# Tuning a minibinder against arsenate reductase

The target is arsenate reductase, an enzyme that reduces arsenate to arsenite, and the binder is a helical protein of 63 residues.

Target sequence: MSTLTLLHNPHCPTSVHALDALQHAGHEVTVRKYLLVAERLSEAEVRSLAERLQGDPPDALIRRDKKYKELGLDADGLDIDAVVAILVEHPALLQRPILDDGTAVMIGRPRTRAAEWAQTGRVS

Starting binder: MSREEYYRRLLRRLRRRLRREPSPDADQLVSDLAEFIEDYAATGGEGTDESARSIERDLRQYL

Computed backbone of the complex, before any changes:
């Protein structure tokens, strides 16, 4: 039995889908609502996510939405140091959901990734 | 009024409210509601009930 943490935003249907898929597959899921002040990620935690991310480059952790563009941030080729600095300063830019089994980290987008992971325990 | 139109109306009301009385805490709610509406439109509302309830709960502070 693996310990699973879901970095979760309950306003996001994709994030809710991932939680549902993991729970229906019988996983015990720890939910981290990382936008709450009490549950914000530390610099070390963000760096750990970026280092353990599977299936995507580290800068995929950053949502490239209207807020990102308004901040004037460089969109491409960010190294881990830059990713960490951005996400510590702007937690809302963290892509969600994030699945973390203690060893591997995965972005749960598209929705089929979380469903596949729930059944197999692997990111493909 | 369709459910999608209802949510778009809520977004307009929230934006109008925040122009008059800005709140940094609500900026994330604006972003989340806007993204929720796009997901709703793309899926026909499938699987959105729990997120909708969460958003509506948090909107009560402002509307």

The site centers on the target's N9–P10–H11–C12 loop and the helix beginning at P13, beside the positively charged R63, R96 and R109. The binder meets it with helices 2 and 3. Every structure and binding change here comes from a model's prediction of each variant's interface, and none is measured.

All mutations are in the binder. Each variant is built from and compared with the template, the best design so far.

## Variant 1

What happens with E38→R, a charge reversal in helix 2?

Prediction: Binding is expected to be much stronger. Neither the glutamate nor the arginine makes a steady contact with the target, so the contacts do not explain the gain. This variant becomes the template.

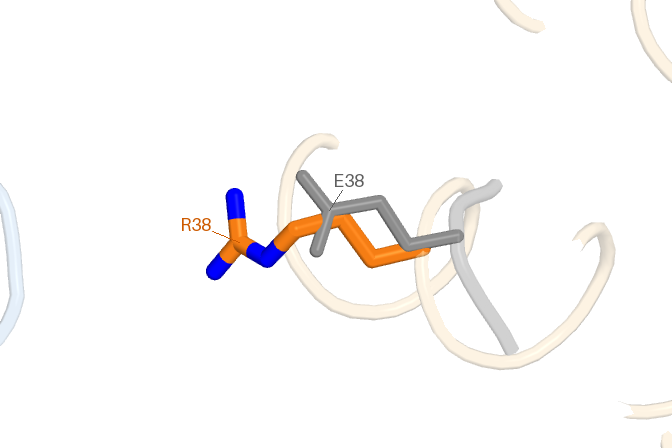
E38→R, with no target residue near enough to draw; close-ups show old side chains in gray, new ones in orange and target residues in blue. The close-ups each come from a single predicted structure, whose polar contacts are dashed; the discussion ignores those that don't recur across predictions.

## Variant 2

How does D39→Y + S51→A, spanning helices 2 and 3, compare?

Prediction: Predicted affinity increases. Y39 keeps the aspartate's contact with target P13 and adds a hydrogen bond to target R111. A51 also stays against P13, but gives up the serine's contact with target H11 and its hydrogen bond to the target backbone at P10. Binder E35 loses its salt bridge to target R109.

An aromatic ring and a methyl group plausibly suit the nonpolar proline, though neither mutation can be credited alone. Both enter the template.

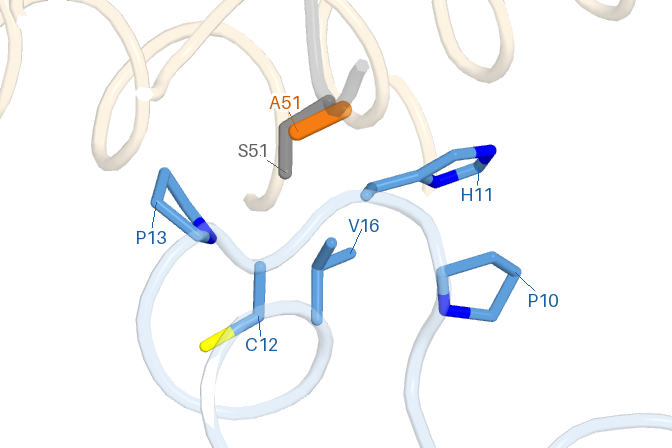
S51→A beside target P10, H11, P13 and V16.

## Variant 3

What does S31→D do in helix 2?

Prediction: Computed binding is about the same. S31 has no steady partner in this template, and the aspartate only grazes target K67. The salt bridge from binder E35 to target R109 returns without a clear benefit. The template is unchanged.

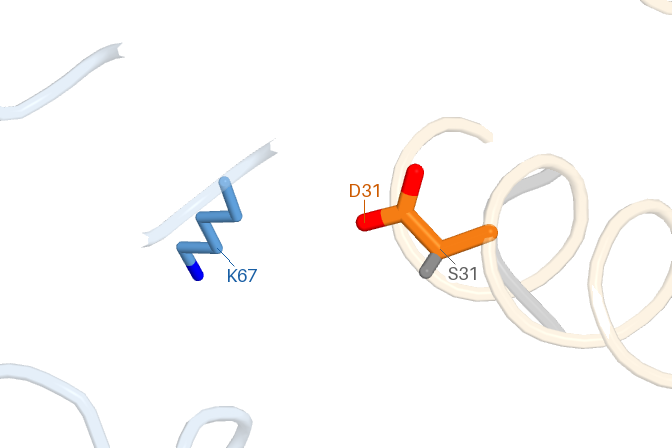
S31→D near target K67.

## Variant 4

How does the binder respond to D32→N + F36→M + D58→H?

Prediction: It is far less likely to bind, by the model, which cannot place it reliably. In the template, D32 hydrogen-bonds to target N9 and H11 and forms a salt bridge with target R96. F36 rests on target P13, while D58 in helix 3 hydrogen-bonds to H11. Both of these acidic partners of the histidine change at once, but the loss cannot be assigned to one mutation. The variant is dropped.

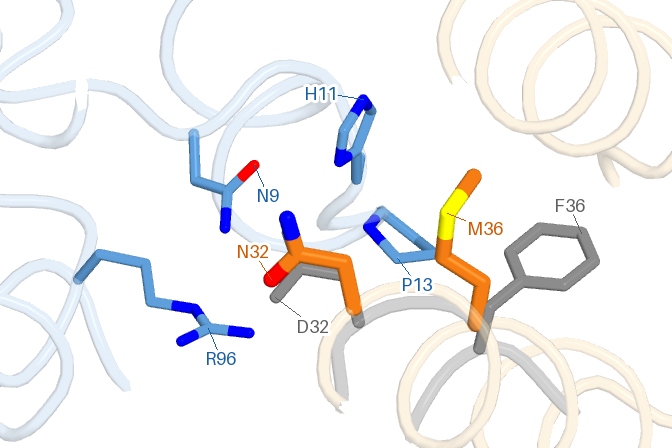
D32→N + F36→M, laid onto the template's pose, with target N9, H11, P13 and R96.

## Variant 5

What follows from D32→E + Y39→S + I55→A?

Prediction: The combination is computed to be strongly unfavorable, and its binding pose is uncertain. It lengthens the acid facing target N9, H11 and R96, removes the ring that lies on target P13 and reaches target R111, and trims the helix 3 isoleucine against H11. Altered polar geometry or lost packing could each contribute. The template stands.

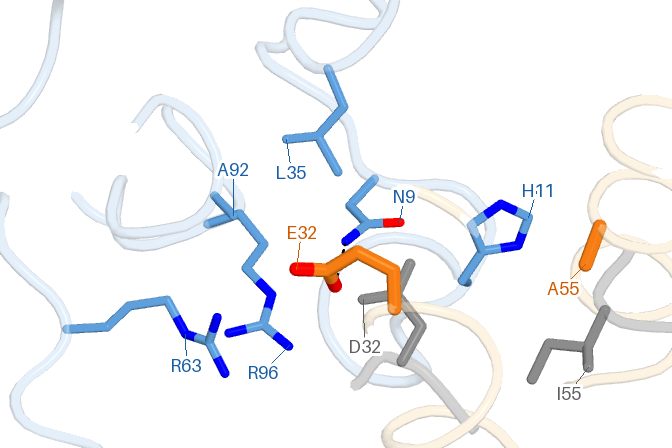
D32→E + I55→A with target N9, H11, R63 and R96.

## Variant 6

What is the effect of E35→D + F36→Y, neighbors in helix 2?

Prediction: Predicted affinity is essentially unchanged. The shorter D35 still forms salt bridges with target R63 and R96, and Y36 covers target P13 as the phenylalanine does. Preserving the charge and the ring appears sufficient here. Neither mutation is carried forward.

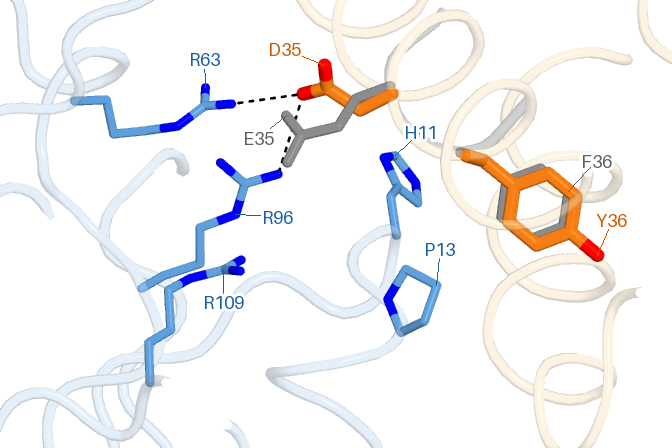
E35→D + F36→Y with target P13, R63, R96 and R109.

## Variant 7

How does D25→E + A51→E fare?

Prediction: Predicted binding is much weaker, with no dependable bound arrangement. D25 in helix 2 has no steady target contact, whereas A51 sits directly against target P13. A long, charged side chain may fit poorly there, although this pair does not isolate it. The template is retained.

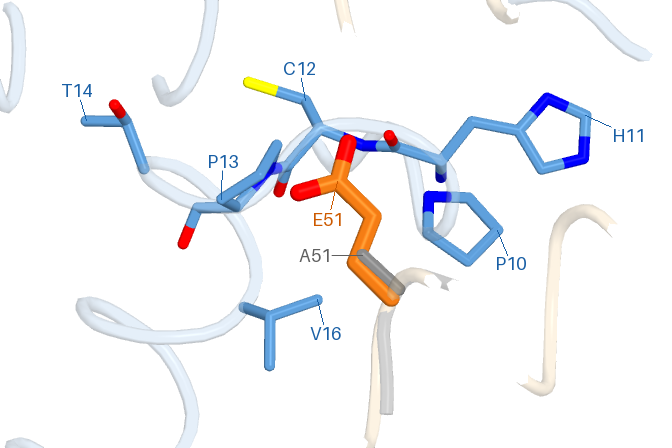
A51→E, laid onto the template's pose, near target P10, H11, P13 and V16.

## Variant 8

What does F36→H + A51→F do to the interface?

Prediction: Predicted affinity decreases sharply, and the model is unsure where the binder sits. Both original residues touch target P13. Histidine makes position 36 more polar, while phenylalanine puts a large ring in place of a methyl group. Poorer nonpolar contact, crowding or both could be responsible. The pair is discarded.

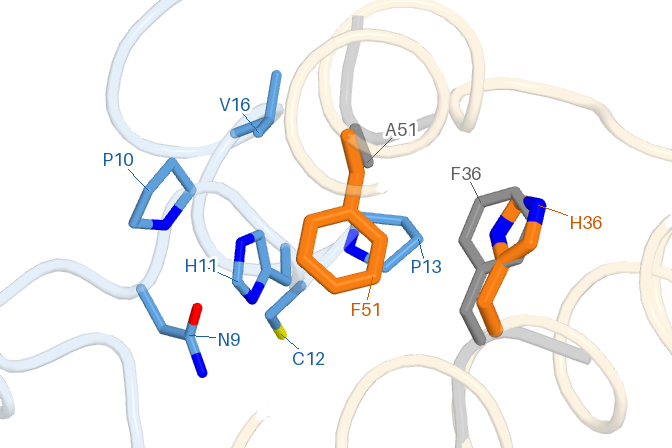
F36→H + A51→F, laid onto the template's pose, around target P10, H11 and P13.

## Variant 9

How does E35→Y + A51→L compare with the template?

Prediction: By the model, this variant is much less likely to bind, and it has no well-defined pose. Tyrosine lacks the charge that E35 offers target R63 and R96. Leucine is nonpolar but much larger than the alanine beside target P13. Either change could matter, and neither is kept.

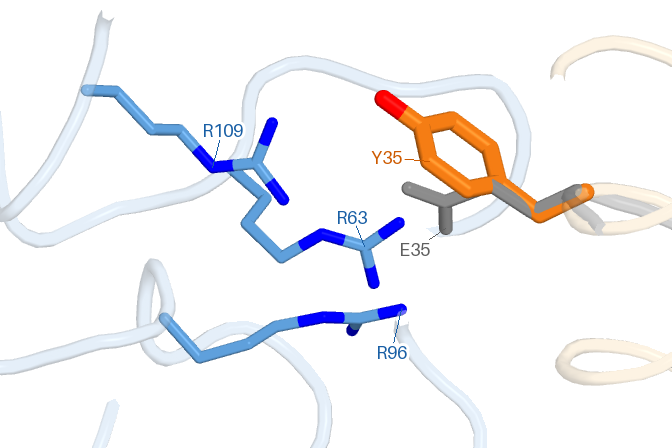
E35→Y, laid onto the template's pose, facing target R63, R96 and R109.

## Variant 10

What comes of D25→E + Q28→A in helix 2, together with Q61→R in helix 3?

Prediction: The set is computed to be favorable. Positions 25 and 61 make no steady target contact before or after. Q28 leans on target L35, whereas A28 just brushes target A92.

Elsewhere, binder D27 now lies against target K67 and forms a salt bridge with it, while binder R15 comes near the like-charged target K66. A small shift in seating may explain the gain, but no single mutation is isolated. This variant becomes the template.

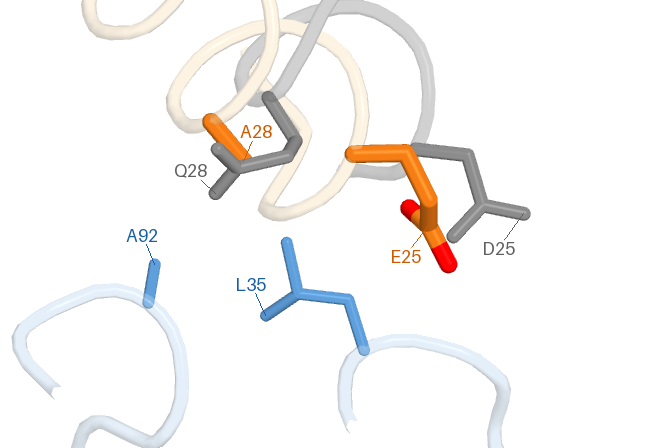
D25→E + Q28→A with target L35 and A92.

## Variant 11

What does D32→N do on its own?

Prediction: Predicted binding is far weaker, and the binder can no longer be positioned with confidence. Asparagine is about the size of aspartate and can form hydrogen bonds, but it has no charge. This suggests that the carboxylate matters for linking target N9, H11 and R96. D32 stays.

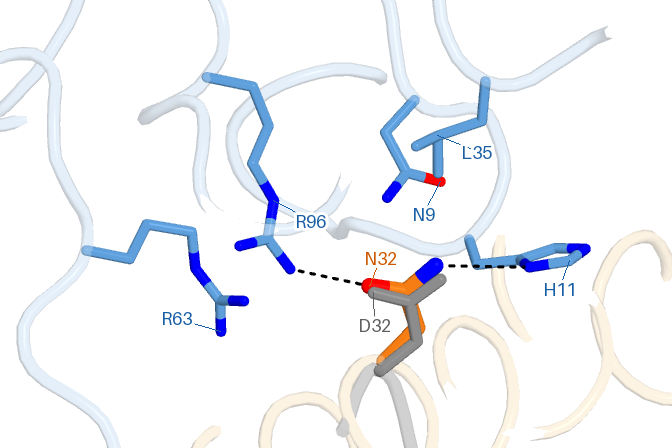
D32→N with target N9, H11 and R96.

## Variant 12

How does D27→E, in helix 2, affect binding?

Prediction: The model finds little difference. The glutamate keeps the salt bridge to target K67, though it loses the aspartate's close packing there and approaches the like-charged target E70. Either acid seems able to serve the flexible lysine. The template keeps D27.

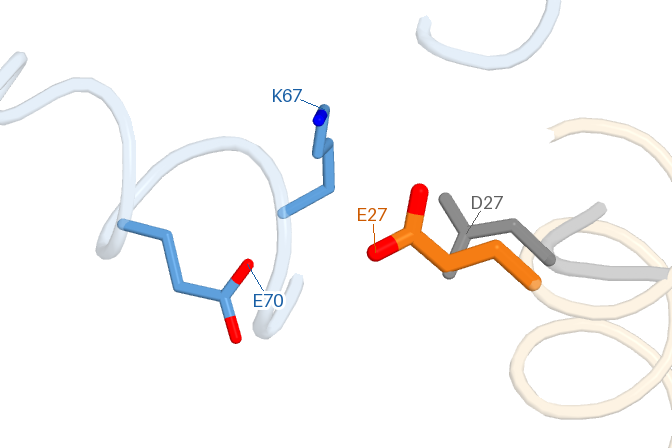
D27→E with target K67 and E70.

## Variant 13

What is the result of E35→V?

Prediction: The mutation is computed to be highly unfavorable, leaving the pose unresolved. In the current template, E35 forms salt bridges with target R63, R96 and R109. Valine cannot pair with these charges and is also less suited to a helix. Since aspartate is tolerated in variant 6, the missing negative charge is the likely cause. E35 remains.

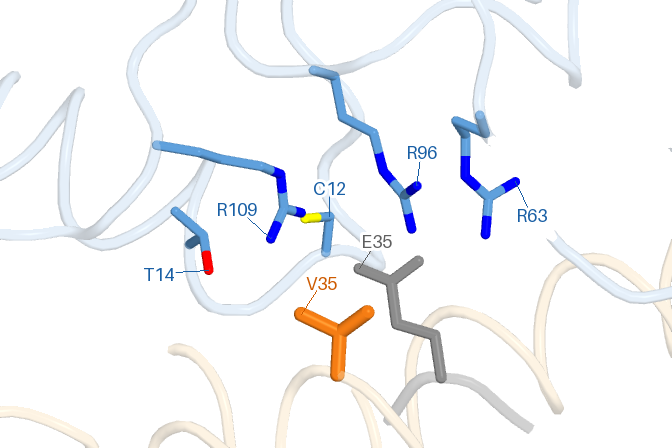
E35→V facing target R63, R96 and R109.

## Variant 14

How does the helix 2 pair L29→N + D32→A perform?

Prediction: Predicted affinity decreases greatly, and no reliable complex emerges. L29 only skims target H11, while alanine at 32 cannot make the aspartate's polar bonds to target N9, H11 and R96. Variant 11 suggests that losing this carboxylate could be enough, though N29 may add to the effect. Both mutations are dropped.

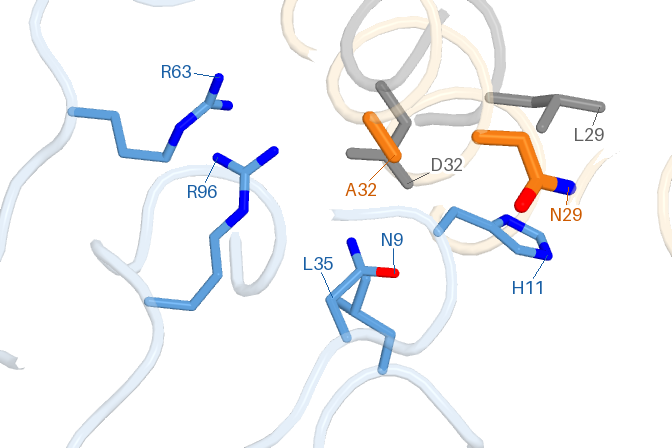
L29→N + D32→A with target N9, H11 and R96.

## Variant 15

What does S31→D do in the current template?

Prediction: Predicted binding is weaker. S31 now hydrogen-bonds to target R63 and D65, bonds it lacks in the template used for variant 3. The aspartate loses them and makes only glancing contact with target K67, while binder D27 loses its packing against that lysine.

A serine hydroxyl can both donate and accept hydrogen bonds, which suits these oppositely charged partners. The same mutation probably costs more here because there is now something to lose. S31 stays.

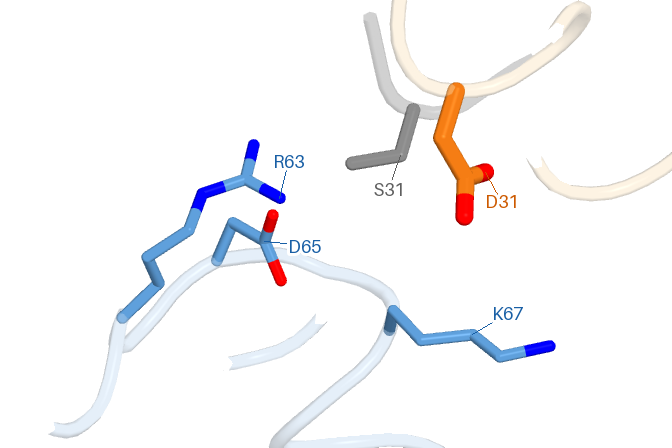
S31→D with target R63, D65 and K67.

## Variant 16

What happens with F36→Y + Y39→M + S54→D?

Prediction: The variant is far less likely to bind, by the model, and its placement is uncertain. F36 and Y39 both rest on target P13, and methionine cannot reproduce the tyrosine's hydrogen bond to target R111. In helix 3, a charge replaces the serine next to target P10. Y36 is tolerated in variant 6, so suspicion falls on M39, D54 or the combination. The template stands.

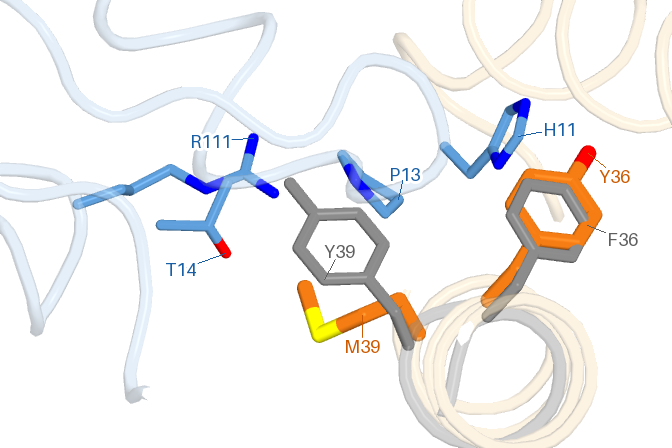
F36→Y + Y39→M with target H11, P13 and R111.

## Variant 17

How does A28→G + A51→E change things?

Prediction: Computed binding is much weaker, with no trustworthy pose. Glycine removes a light touch on target A92 and may loosen helix 2. Glutamate again replaces the methyl group facing target P13. Every variant with a large residue at 51 fares badly, which suggests limited room, although each also carries another mutation. The pair is discarded.

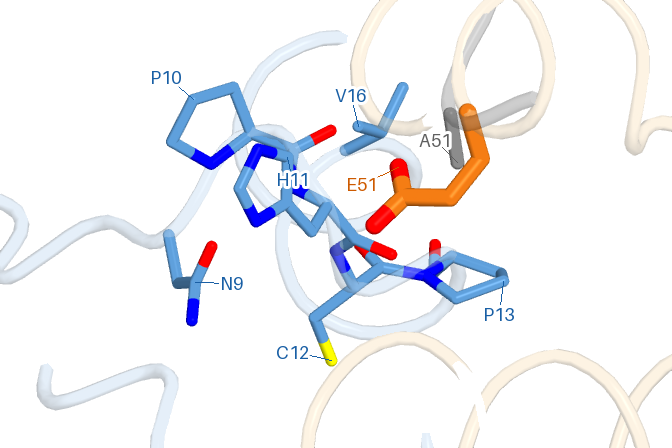
A51→E, laid onto the template's pose, near target P10, H11, P13 and V16.

## Variant 18

What does D32→E do on its own?

Prediction: Predicted affinity decreases steeply, and the model cannot settle on a bound position. The charge is preserved, but the side chain is one methylene group longer. Together with variant 11, this suggests that target N9, H11 and R96 need both the charge and the short reach of aspartate. D32 is retained.

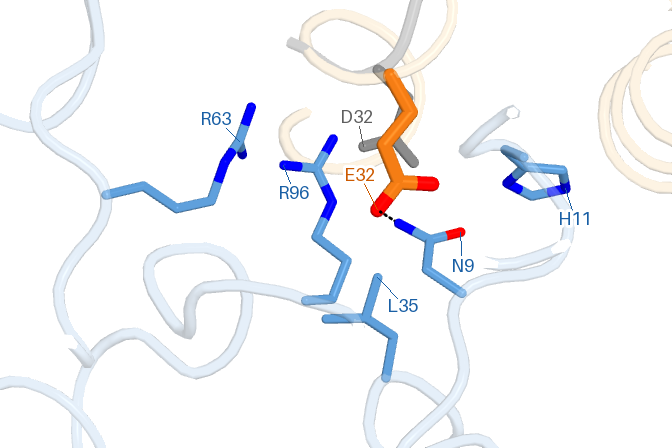
D32→E with target N9, H11 and R96.

## Variant 19

What is the effect of exchanging the acids, D32→E + E35→D?

Prediction: The exchange is computed to be very unfavorable, although the model does place the binder. E32 keeps the bonds to target N9 and R96 and adds a salt bridge to target R63, but it touches target H11 without hydrogen-bonding to it. D35 keeps target R63 and R96, loses target R109 and lies near the like-charged target D65.

Binder S54 gains a hydrogen bond to H11, while binder S31 loses its bonds to R63 and D65. The precise arrangement of this network appears to matter beyond its total charge. The template is unchanged.

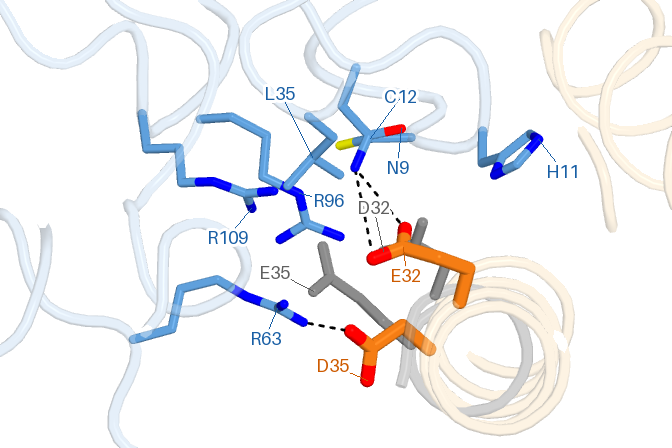
D32→E + E35→D with target N9, H11, R63, R96 and R109.

## The best design

Variant 10 is the best overall, carrying D25→E + Q28→A + E38→R + D39→Y + S51→A + Q61→R. Its predicted binding is much stronger than that of the starting binder, and its interface is modelled with confidence.

Final binder: MSREEYYRRLLRRLRRRLRREPSPEADALVSDLAEFIRYYAATGGEGTDEAARSIERDLRRYL

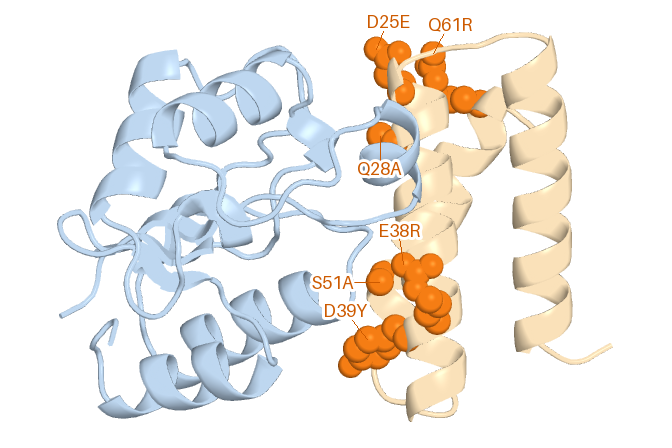
The final complex, with the target in pale blue, the binder in pale orange and side chains that differ from the start as orange spheres.

## What this target wants

The predictions favor a precisely placed pair of acids on binder helix 2. Position 32 needs aspartate to link target N9, H11 and R96. Position 35 needs a negative charge facing target R63, R96 and R109, with glutamate retained and aspartate tolerated in one setting. Nearby, the model favors serine at 31 for target R63 and D65, and accepts either acid at 27 for target K67.

Around target P13, the favored design has an aromatic ring at 36, tyrosine at 39 reaching target R111, and a small alanine at 51. Binder S54 meets target P10, while I55 and D58 meet target H11. The evidence for all these positions comes from combined mutations. Arginine at 38 is also favored, for reasons the contacts do not reveal.

The predictions argue against neutralizing either central acid, lengthening D32 or replacing a hydrogen-bonded S31 with aspartate. More tentatively, they argue against removing the ring at 39 or putting a bulky side chain at 51.